Fitting a minibinder to an ATP-cone domain

How do you cover a protein surface where greasy and charged side chains sit side by side? This site, on an ATP-cone domain-containing protein from a Candidatus Saccharibacteria bacterium, mixes phenylalanine and methionine with aspartate and lysine. A binder has to bury the first group while leaving the second with water or a polar partner.

The target sequence is: MFTSLESVDLSSSIHVNCPEGLEPFQRDKLFMSIFDSLKHRKAAIHDATALTDTVLNKLLPYMQNISINKLEIKKIVIDTLLKFDKVAATHYQAFHPLT

The starting minibinder, 73 residues long, is: DAEFERILRAARRSPAVAMRHLQLVSRRMIRLQALINNSGGRARARYERMADEAHSQYDQLKAAGGYENIPVL

Predicted complex (target, then binder):
């Protein structure tokens, strides 16, 4: 059985470097950014949920006291999308440029 | 639905309100997908319709709040 405390611990283990300072990682925003690039797909919610879980697993090495900047998260998302749907990856890069 | 229209009016006045409701709708979409995965027949069809409605609400909230794309984290 998975508890809500474990979900909170996962979220509180990663901080995102933003222009205004460090902010806690929010799974909801990650999901929405990925979902927006997958809306052309028939099962967009299913695909975005699965890809969000894949990205979260790739973020596990950063869960201790490590902050990660938005650029690194974007790179992980783009790499994950490239392996799944090149159109989605292109869309994501256009709206979330690495530079 | 009168409740959703009230939410849209508030979201048009405040991008922060729009974002709060976008997050709530996205959580509902994720939960509905889990229900779809674990159901069949009429129950699955109902969850699929609810997921379609949530997707429509997501798009309307984005438009109301003026979000062309969701900021990365």
């Amino acid at each position: 059985m998975f508890t809500s405390l474990e979900s909170v611990d996962l979220s509180s283990s990663i901080h995102v470097n933003c222009p205004e300072g460090l902010e806690p990682f929010q799974r909801d925003k990650l999901f929405m950014s990925i979902f927006d690039s997958l809306k052309h797909r028939k099962a967009a919610i299913h695909d975005a949920t699965a890809l969000t879980d894949t990205v979260l697993n790739k973020l596990l090495p950063y869960m201790q006291n490590i902050s990660i900047n938005k650029l690194e998260i974007k790179k992980i998302v783009i790499d994950t999308l490239l392996k799944f749907d090149k159109v989605a990856a292109t869309h994501y890069q256009a709206f979330h440029p690495l530079t | 639905d009168a409740e959703f229209e009230r939410i849209l009016r508030a979201a048009r006045r405040s991008p922060a309100v729009a974002m709060r409701h976008l997050q709530l709708v996205s959580r509902r979409m994720i939960r509905l997908q889990a229900l779809i995965n674990n159901s069949g027949g009429r129950a699955r069809a109902r969850y699929e319709r609810m997921a379609d409605e949530a997707h429509s609400q997501y798009d309307q909230l984005k438009a109301a709040g003026g979000y062309e794309n969701i900021p990365v984290l």

The binder meets the site with its second and third helices and a C-terminal loop. All structures and binding outcomes here are computational predictions, and none has been measured. Each variant is built on the best design so far and compared with it.

What does Y58E do in the binder's third helix? The modelled interface deteriorates sharply. Tyr58 lies against the target's Met32, Phe35, Asp36 and Lys39 and hydrogen bonds to Asp36, whereas the variant has no reliable binding pose. Glutamate probably fails twice over, removing a broad ring and putting negative charge beside an aspartate.

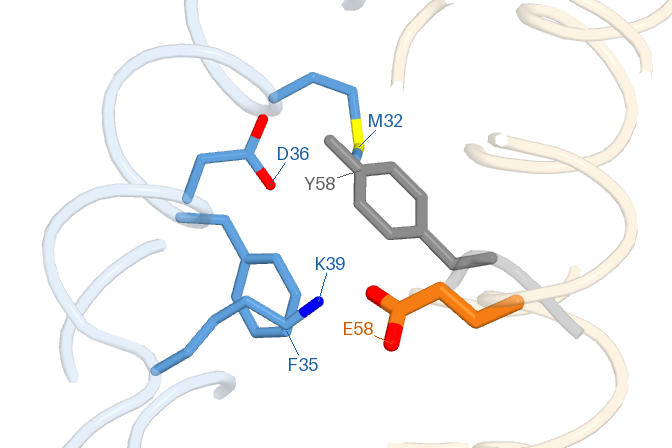
Y58E beside target Met32, Phe35, Asp36 and Lys39, with the old side chain gray, the new one orange and target residues blue. Dashes in these pictures mark polar contacts in a single prediction; a bond that most other predictions lack is treated as absent in the text.

How about R27Y in the second helix? Predicted binding is essentially unchanged. The binder's Arg27 forms a salt bridge with the target's Asp28, while tyrosine finds no lasting contact. Binder Gln23 also loses its hydrogen bond to target Gln26, and binder Leu73 picks up a contact there. The salt bridge seems dispensable, and the starting design stays.

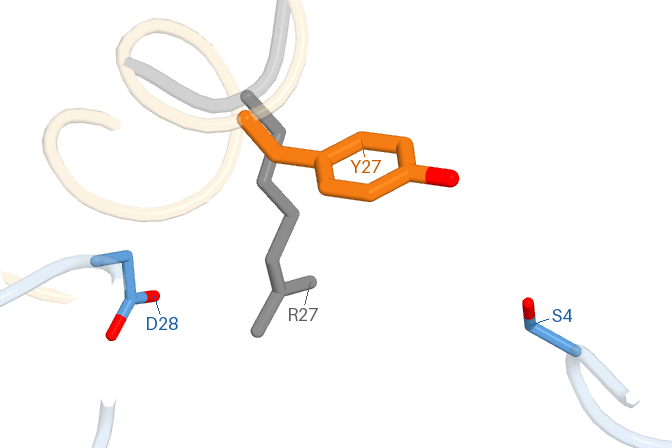
R27Y with target Ser4 and Asp28.

What if A51G, Y58E and D59E in the third helix are combined with I70H in the loop? The variant comes out far behind in the prediction, with no dependable pose. Beforehand, binder Ala51 grazes target Ile45, Asp59 pairs with target Lys39, and Ile70 rests on target Met32. Y58E is very damaging alone, so we learn little about its companions.

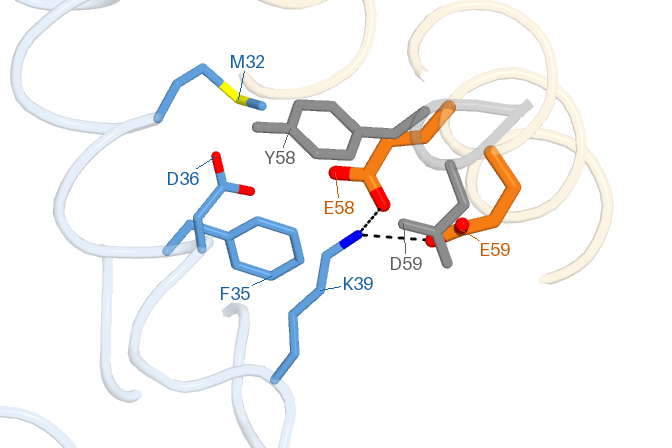
Y58E and D59E with target Met32, Phe35, Asp36 and Lys39.

What happens with S26A in the second helix? Predicted binding is stronger. Serine and alanine both sit against the target's Phe31 and Met32, so the gain involves no new partner. Alanine plausibly suits these nonpolar neighbours because it stays small, sheds a hydroxyl that is costly to bury, and favors a helix. S26A is carried forward.

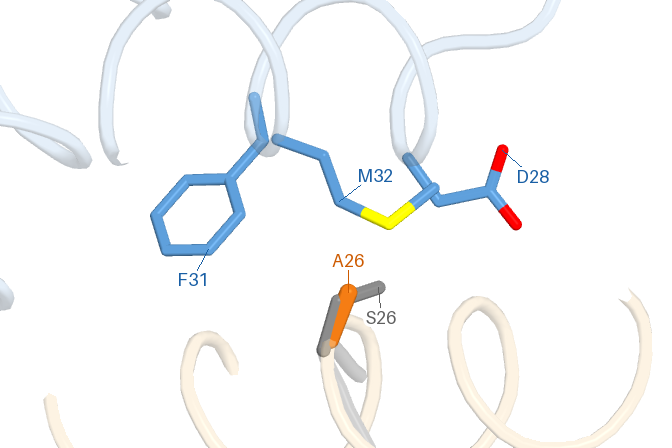
S26A with target Asp28, Phe31 and Met32.

How do L22M, Q23M and R27K in the second helix fare with E68Q in the loop? The predicted effect is negative. Binder Gln23, which now hydrogen bonds to target Asp28, gives way to a methionine that only packs against target Asp28 and Met32. The binder's Lys27 keeps the salt bridge, and its positions 22 and 68 remain marginal contacts. The lost hydrogen bond is a reasonable suspect, though nothing isolates it.

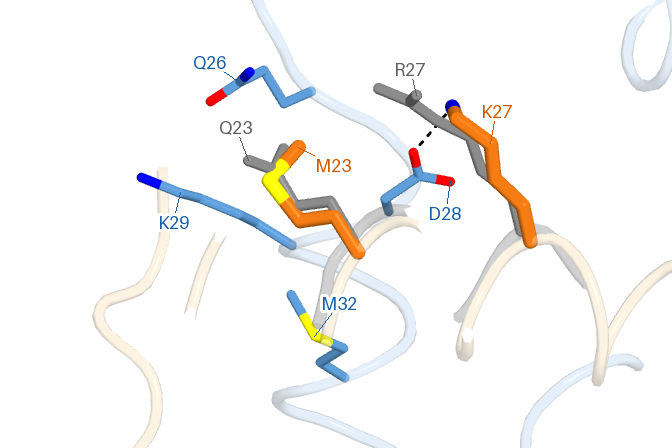
Q23M and R27K with target Gln26, Asp28, Lys29 and Met32.

What does L73H do at the binder's very end? The prediction hardly moves. Leucine touches the target's Val16, Phe25, Lys70 and Ile73, while histidine touches its Val16 and Cys18. Binder Ile70 and Val72 gain contacts with target Lys29 and Ile73, respectively, so the loop may compensate by resettling. Leucine stays.

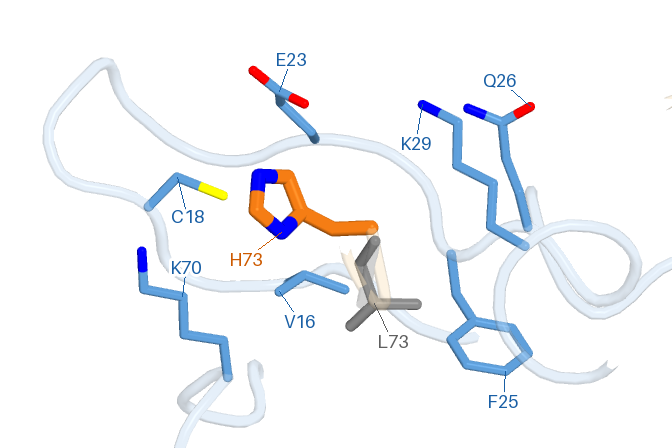
L73H with target Val16, Cys18, Glu23, Phe25, Gln26, Lys29 and Lys70.

What comes of D59P and K62S in the third helix, plus I70A and L73Y in the loop? Predicted binding is much weaker, and no convincing pose emerges. The helix mutations remove the charges that pair with target Lys39 and Asp36, and proline is liable to distort the helix. The loop mutations also alter hydrophobic contacts, so the blame cannot be assigned.

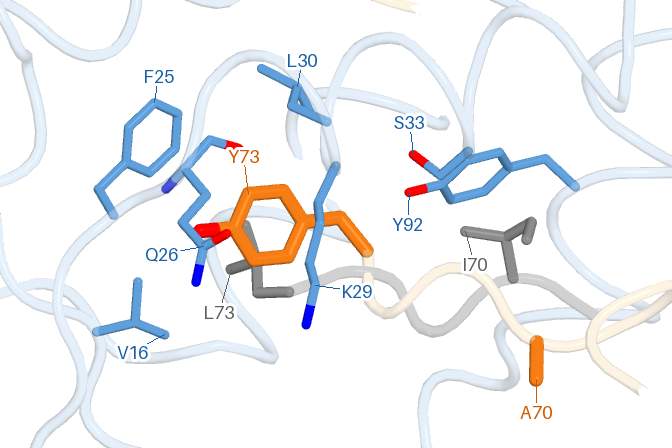
L73Y and I70A, laid onto the earlier design's pose, with target Val16, Phe25, Gln26, Lys29, Leu30, Ser33 and Tyr92.

What about A26P in the second helix? The modelled interface deteriorates badly. Proline still touches target Phe31 and Met32, but its neighbours suffer: binder Arg27 stops packing on target Asp28, Met29 leaves target Phe31, and Gln33 loses its hydrogen bond to the backbone of target His46. Proline lacks the amide hydrogen a helix needs, and probably disturbs this whole stretch.

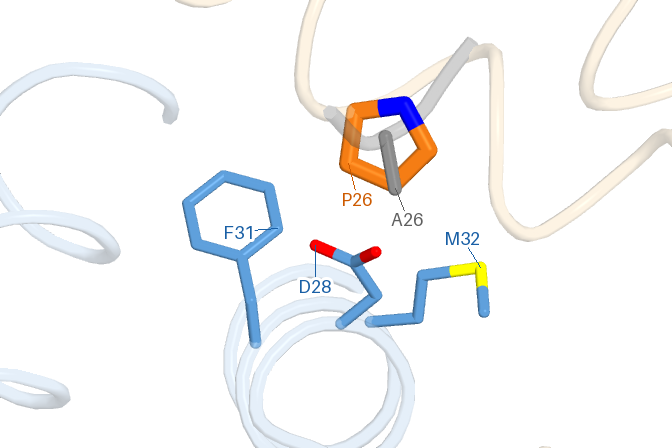
A26P with target Asp28, Phe31 and Met32.

How does the loop respond to V72F? The variant comes out ahead in the prediction. Valine touches the target's His96, whereas phenylalanine reaches the target's Leu30, Lys70 and Ile73. Next door, binder Leu73 gains a contact with target Glu23 and a backbone hydrogen bond to target Lys29. The larger ring likely covers nonpolar surface that valine cannot reach. V72F joins the best design so far.

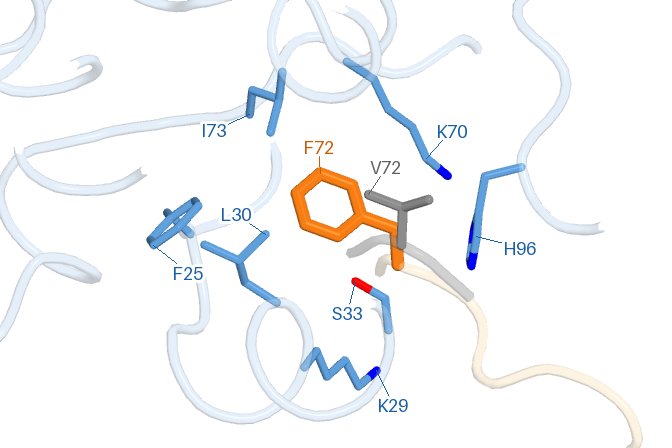
V72F with target Phe25, Lys29, Leu30, Ser33, Lys70, Ile73 and His96.

What follows from A26I and Q33E in the second helix, with E68S and F72N in the loop? Predicted binding is weaker. The pose shifts, and binder Met29 and Ile30 come away from target Phe31. Binder Asn72 trades the ring's contacts for target Glu23 and Lys29, Glu33 keeps the hydrogen bond to target His46 but loses Thr49, and Ser68 lets go of target Phe95. Crowding by the binder's Ile26 and loss of the ring are both plausible causes.

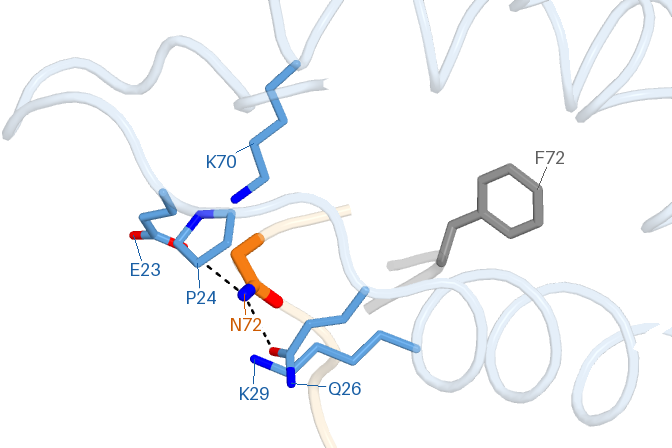
F72N, with the old binder laid onto the new pose, beside target Glu23, Pro24, Gln26, Lys29 and Lys70.

What does M29L change in the second helix? The predicted effect is negative. The binder's methionine spans the target's Phe31, Phe35 and Ile45, while leucine misses Phe35. Both are hydrophobic, so shape is the likely difference: the longer, unbranched methionine can reach across the whole patch.

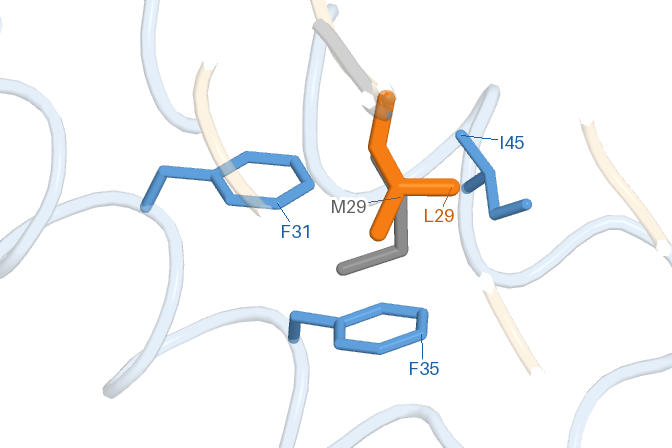
M29L with target Phe31, Phe35 and Ile45.

And M19W, M29W and Q33T in the second helix, together with N69V in the loop? This variant falls far behind in the prediction and has no trustworthy pose. Tryptophan may be too bulky for the patch that binder Met29 fills, and threonine may be too short to reach the backbone of target His46. The mutations at binder positions 19 and 69, near target Lys29 and Phe95, could contribute too.

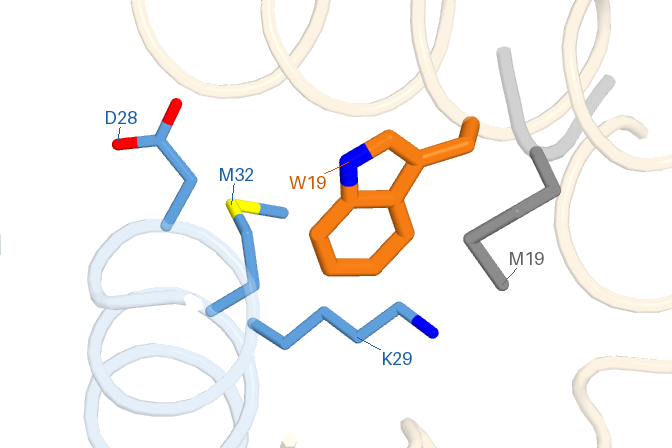
M19W with target Asp28, Lys29 and Met32.

What if the second helix takes Q23M and Q33M while the third takes Y58H and K62G? Predicted binding is far weaker, with no settled pose. The methionines cannot reproduce the glutamines' hydrogen bonds to target Asp28 and His46. Around target Asp36, histidine offers a smaller ring than tyrosine, and glycine removes a salt bridge. Any or all of these could matter.

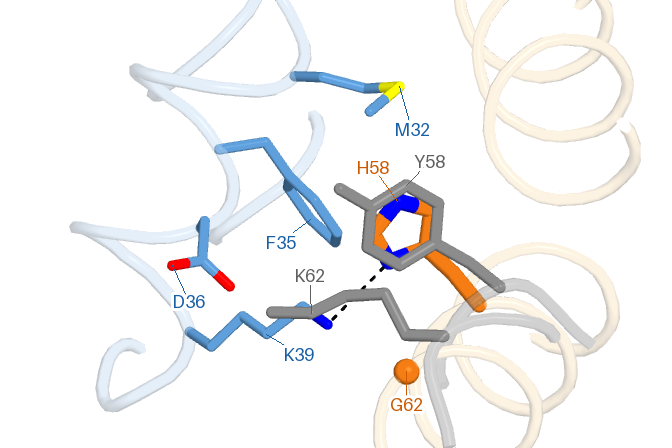
Y58H and K62G with target Met32, Phe35, Asp36 and Lys39.

How does L22F play out in the second helix? The modelled interface deteriorates markedly. Leucine only brushes target Met32, and phenylalanine packs against it properly. However, binder Ile70 loses Met32, Asn69 loses target Phe95, and Tyr58 no longer packs on target Asp36. The ring seems to win its contact by displacing others.

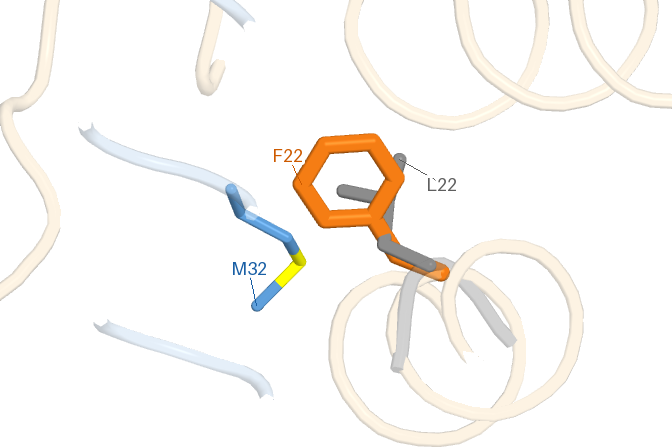
L22F with target Met32.

What about R42A in the third helix, with Y67L, N69H and I70D in the loop? The modelled interface improves. Binder positions 42 and 67 have no lasting target contact before or after, His69 keeps target Phe95, and Asp70 leaves target Met32 and just grazes Asp36. Binder Leu22 now packs on Met32, and Pro71 gains packing and a backbone hydrogen bond with target His96, although Phe72 loses target Leu30 and Lys70. The loop may be better seated, but no single mutation can take the credit. All four are kept.

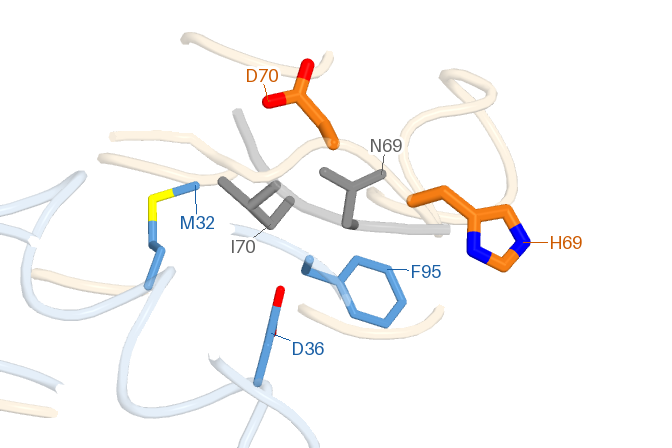
I70D and N69H with target Met32, Asp36 and Phe95.

What does L22F do alongside this altered loop? The predicted effect is strongly negative. Binder Leu22 starts out packed against target Met32, and with phenylalanine there is no reliable pose. Replacing the binder's Ile70 has apparently not made room for a ring.

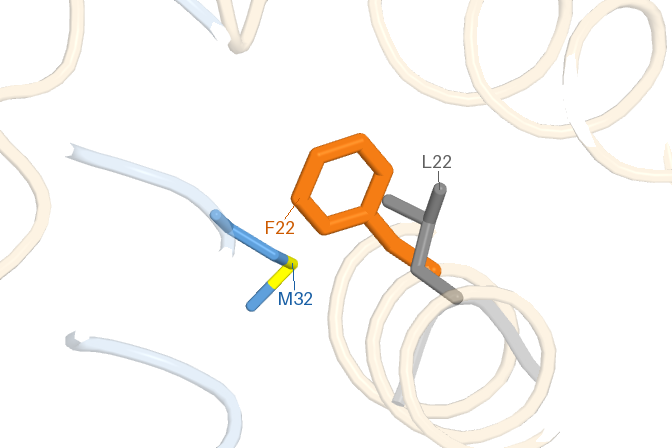
L22F in the design with the altered loop, with target Met32.

How does L22Y compare? It comes out far behind the best design so far in the prediction. Where leucine rests on target Met32, tyrosine yields no credible pose. Since phenylalanine does poorly too, aromatic bulk is a likelier cause than the hydroxyl.

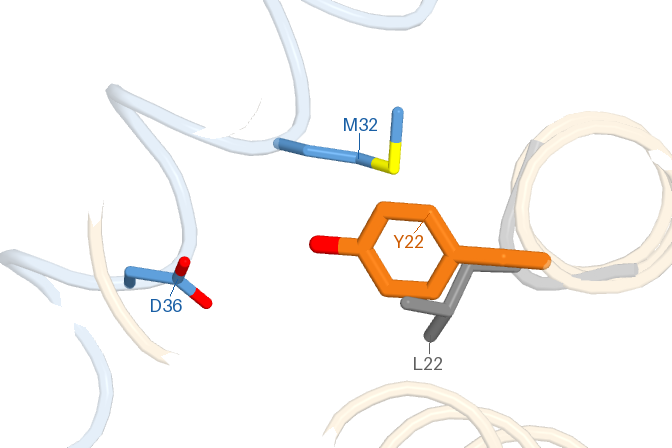
L22Y with target Met32 and Asp36.

The best design overall carries S26A, R42A, Y67L, N69H, I70D and V72F. Its interface is confidently modelled, and its predicted binding is much stronger than at the start.

Its sequence is: DAEFERILRAARRSPAVAMRHLQLVARRMIRLQALINNSGGAARARYERMADEAHSQYDQLKAAGGLEHDPFL

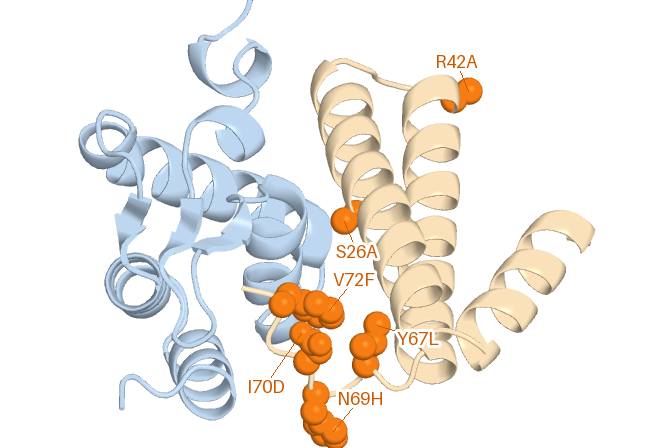
The final complex, with the target pale blue, the binder pale orange and side chains that differ from the start as orange spheres.

So what does this target want? The predictions favor a closely fitted nonpolar centre over its Phe31, Met32, Phe35 and Ile45. On the binder, that means a small alanine at 26, a long, flexible methionine at 29, leucine rather than an aromatic at 22, and tyrosine at 58, which can both pack and hydrogen bond to target Asp36.

Around that centre, the best design keeps binder Gln33 on the backbone of target His46, and Asp59 and Lys62 paired with target Lys39 and Asp36, though none was tested alone. In the binder's loop, the predictions favor phenylalanine at 72, which ends up against target Lys29 and Met32, while positions 27 in the helix and 73 at the tip each tolerate a substitution. They argue against proline in the contacting helices, glutamate at binder position 58, and extra bulk that gains one contact by pushing others away.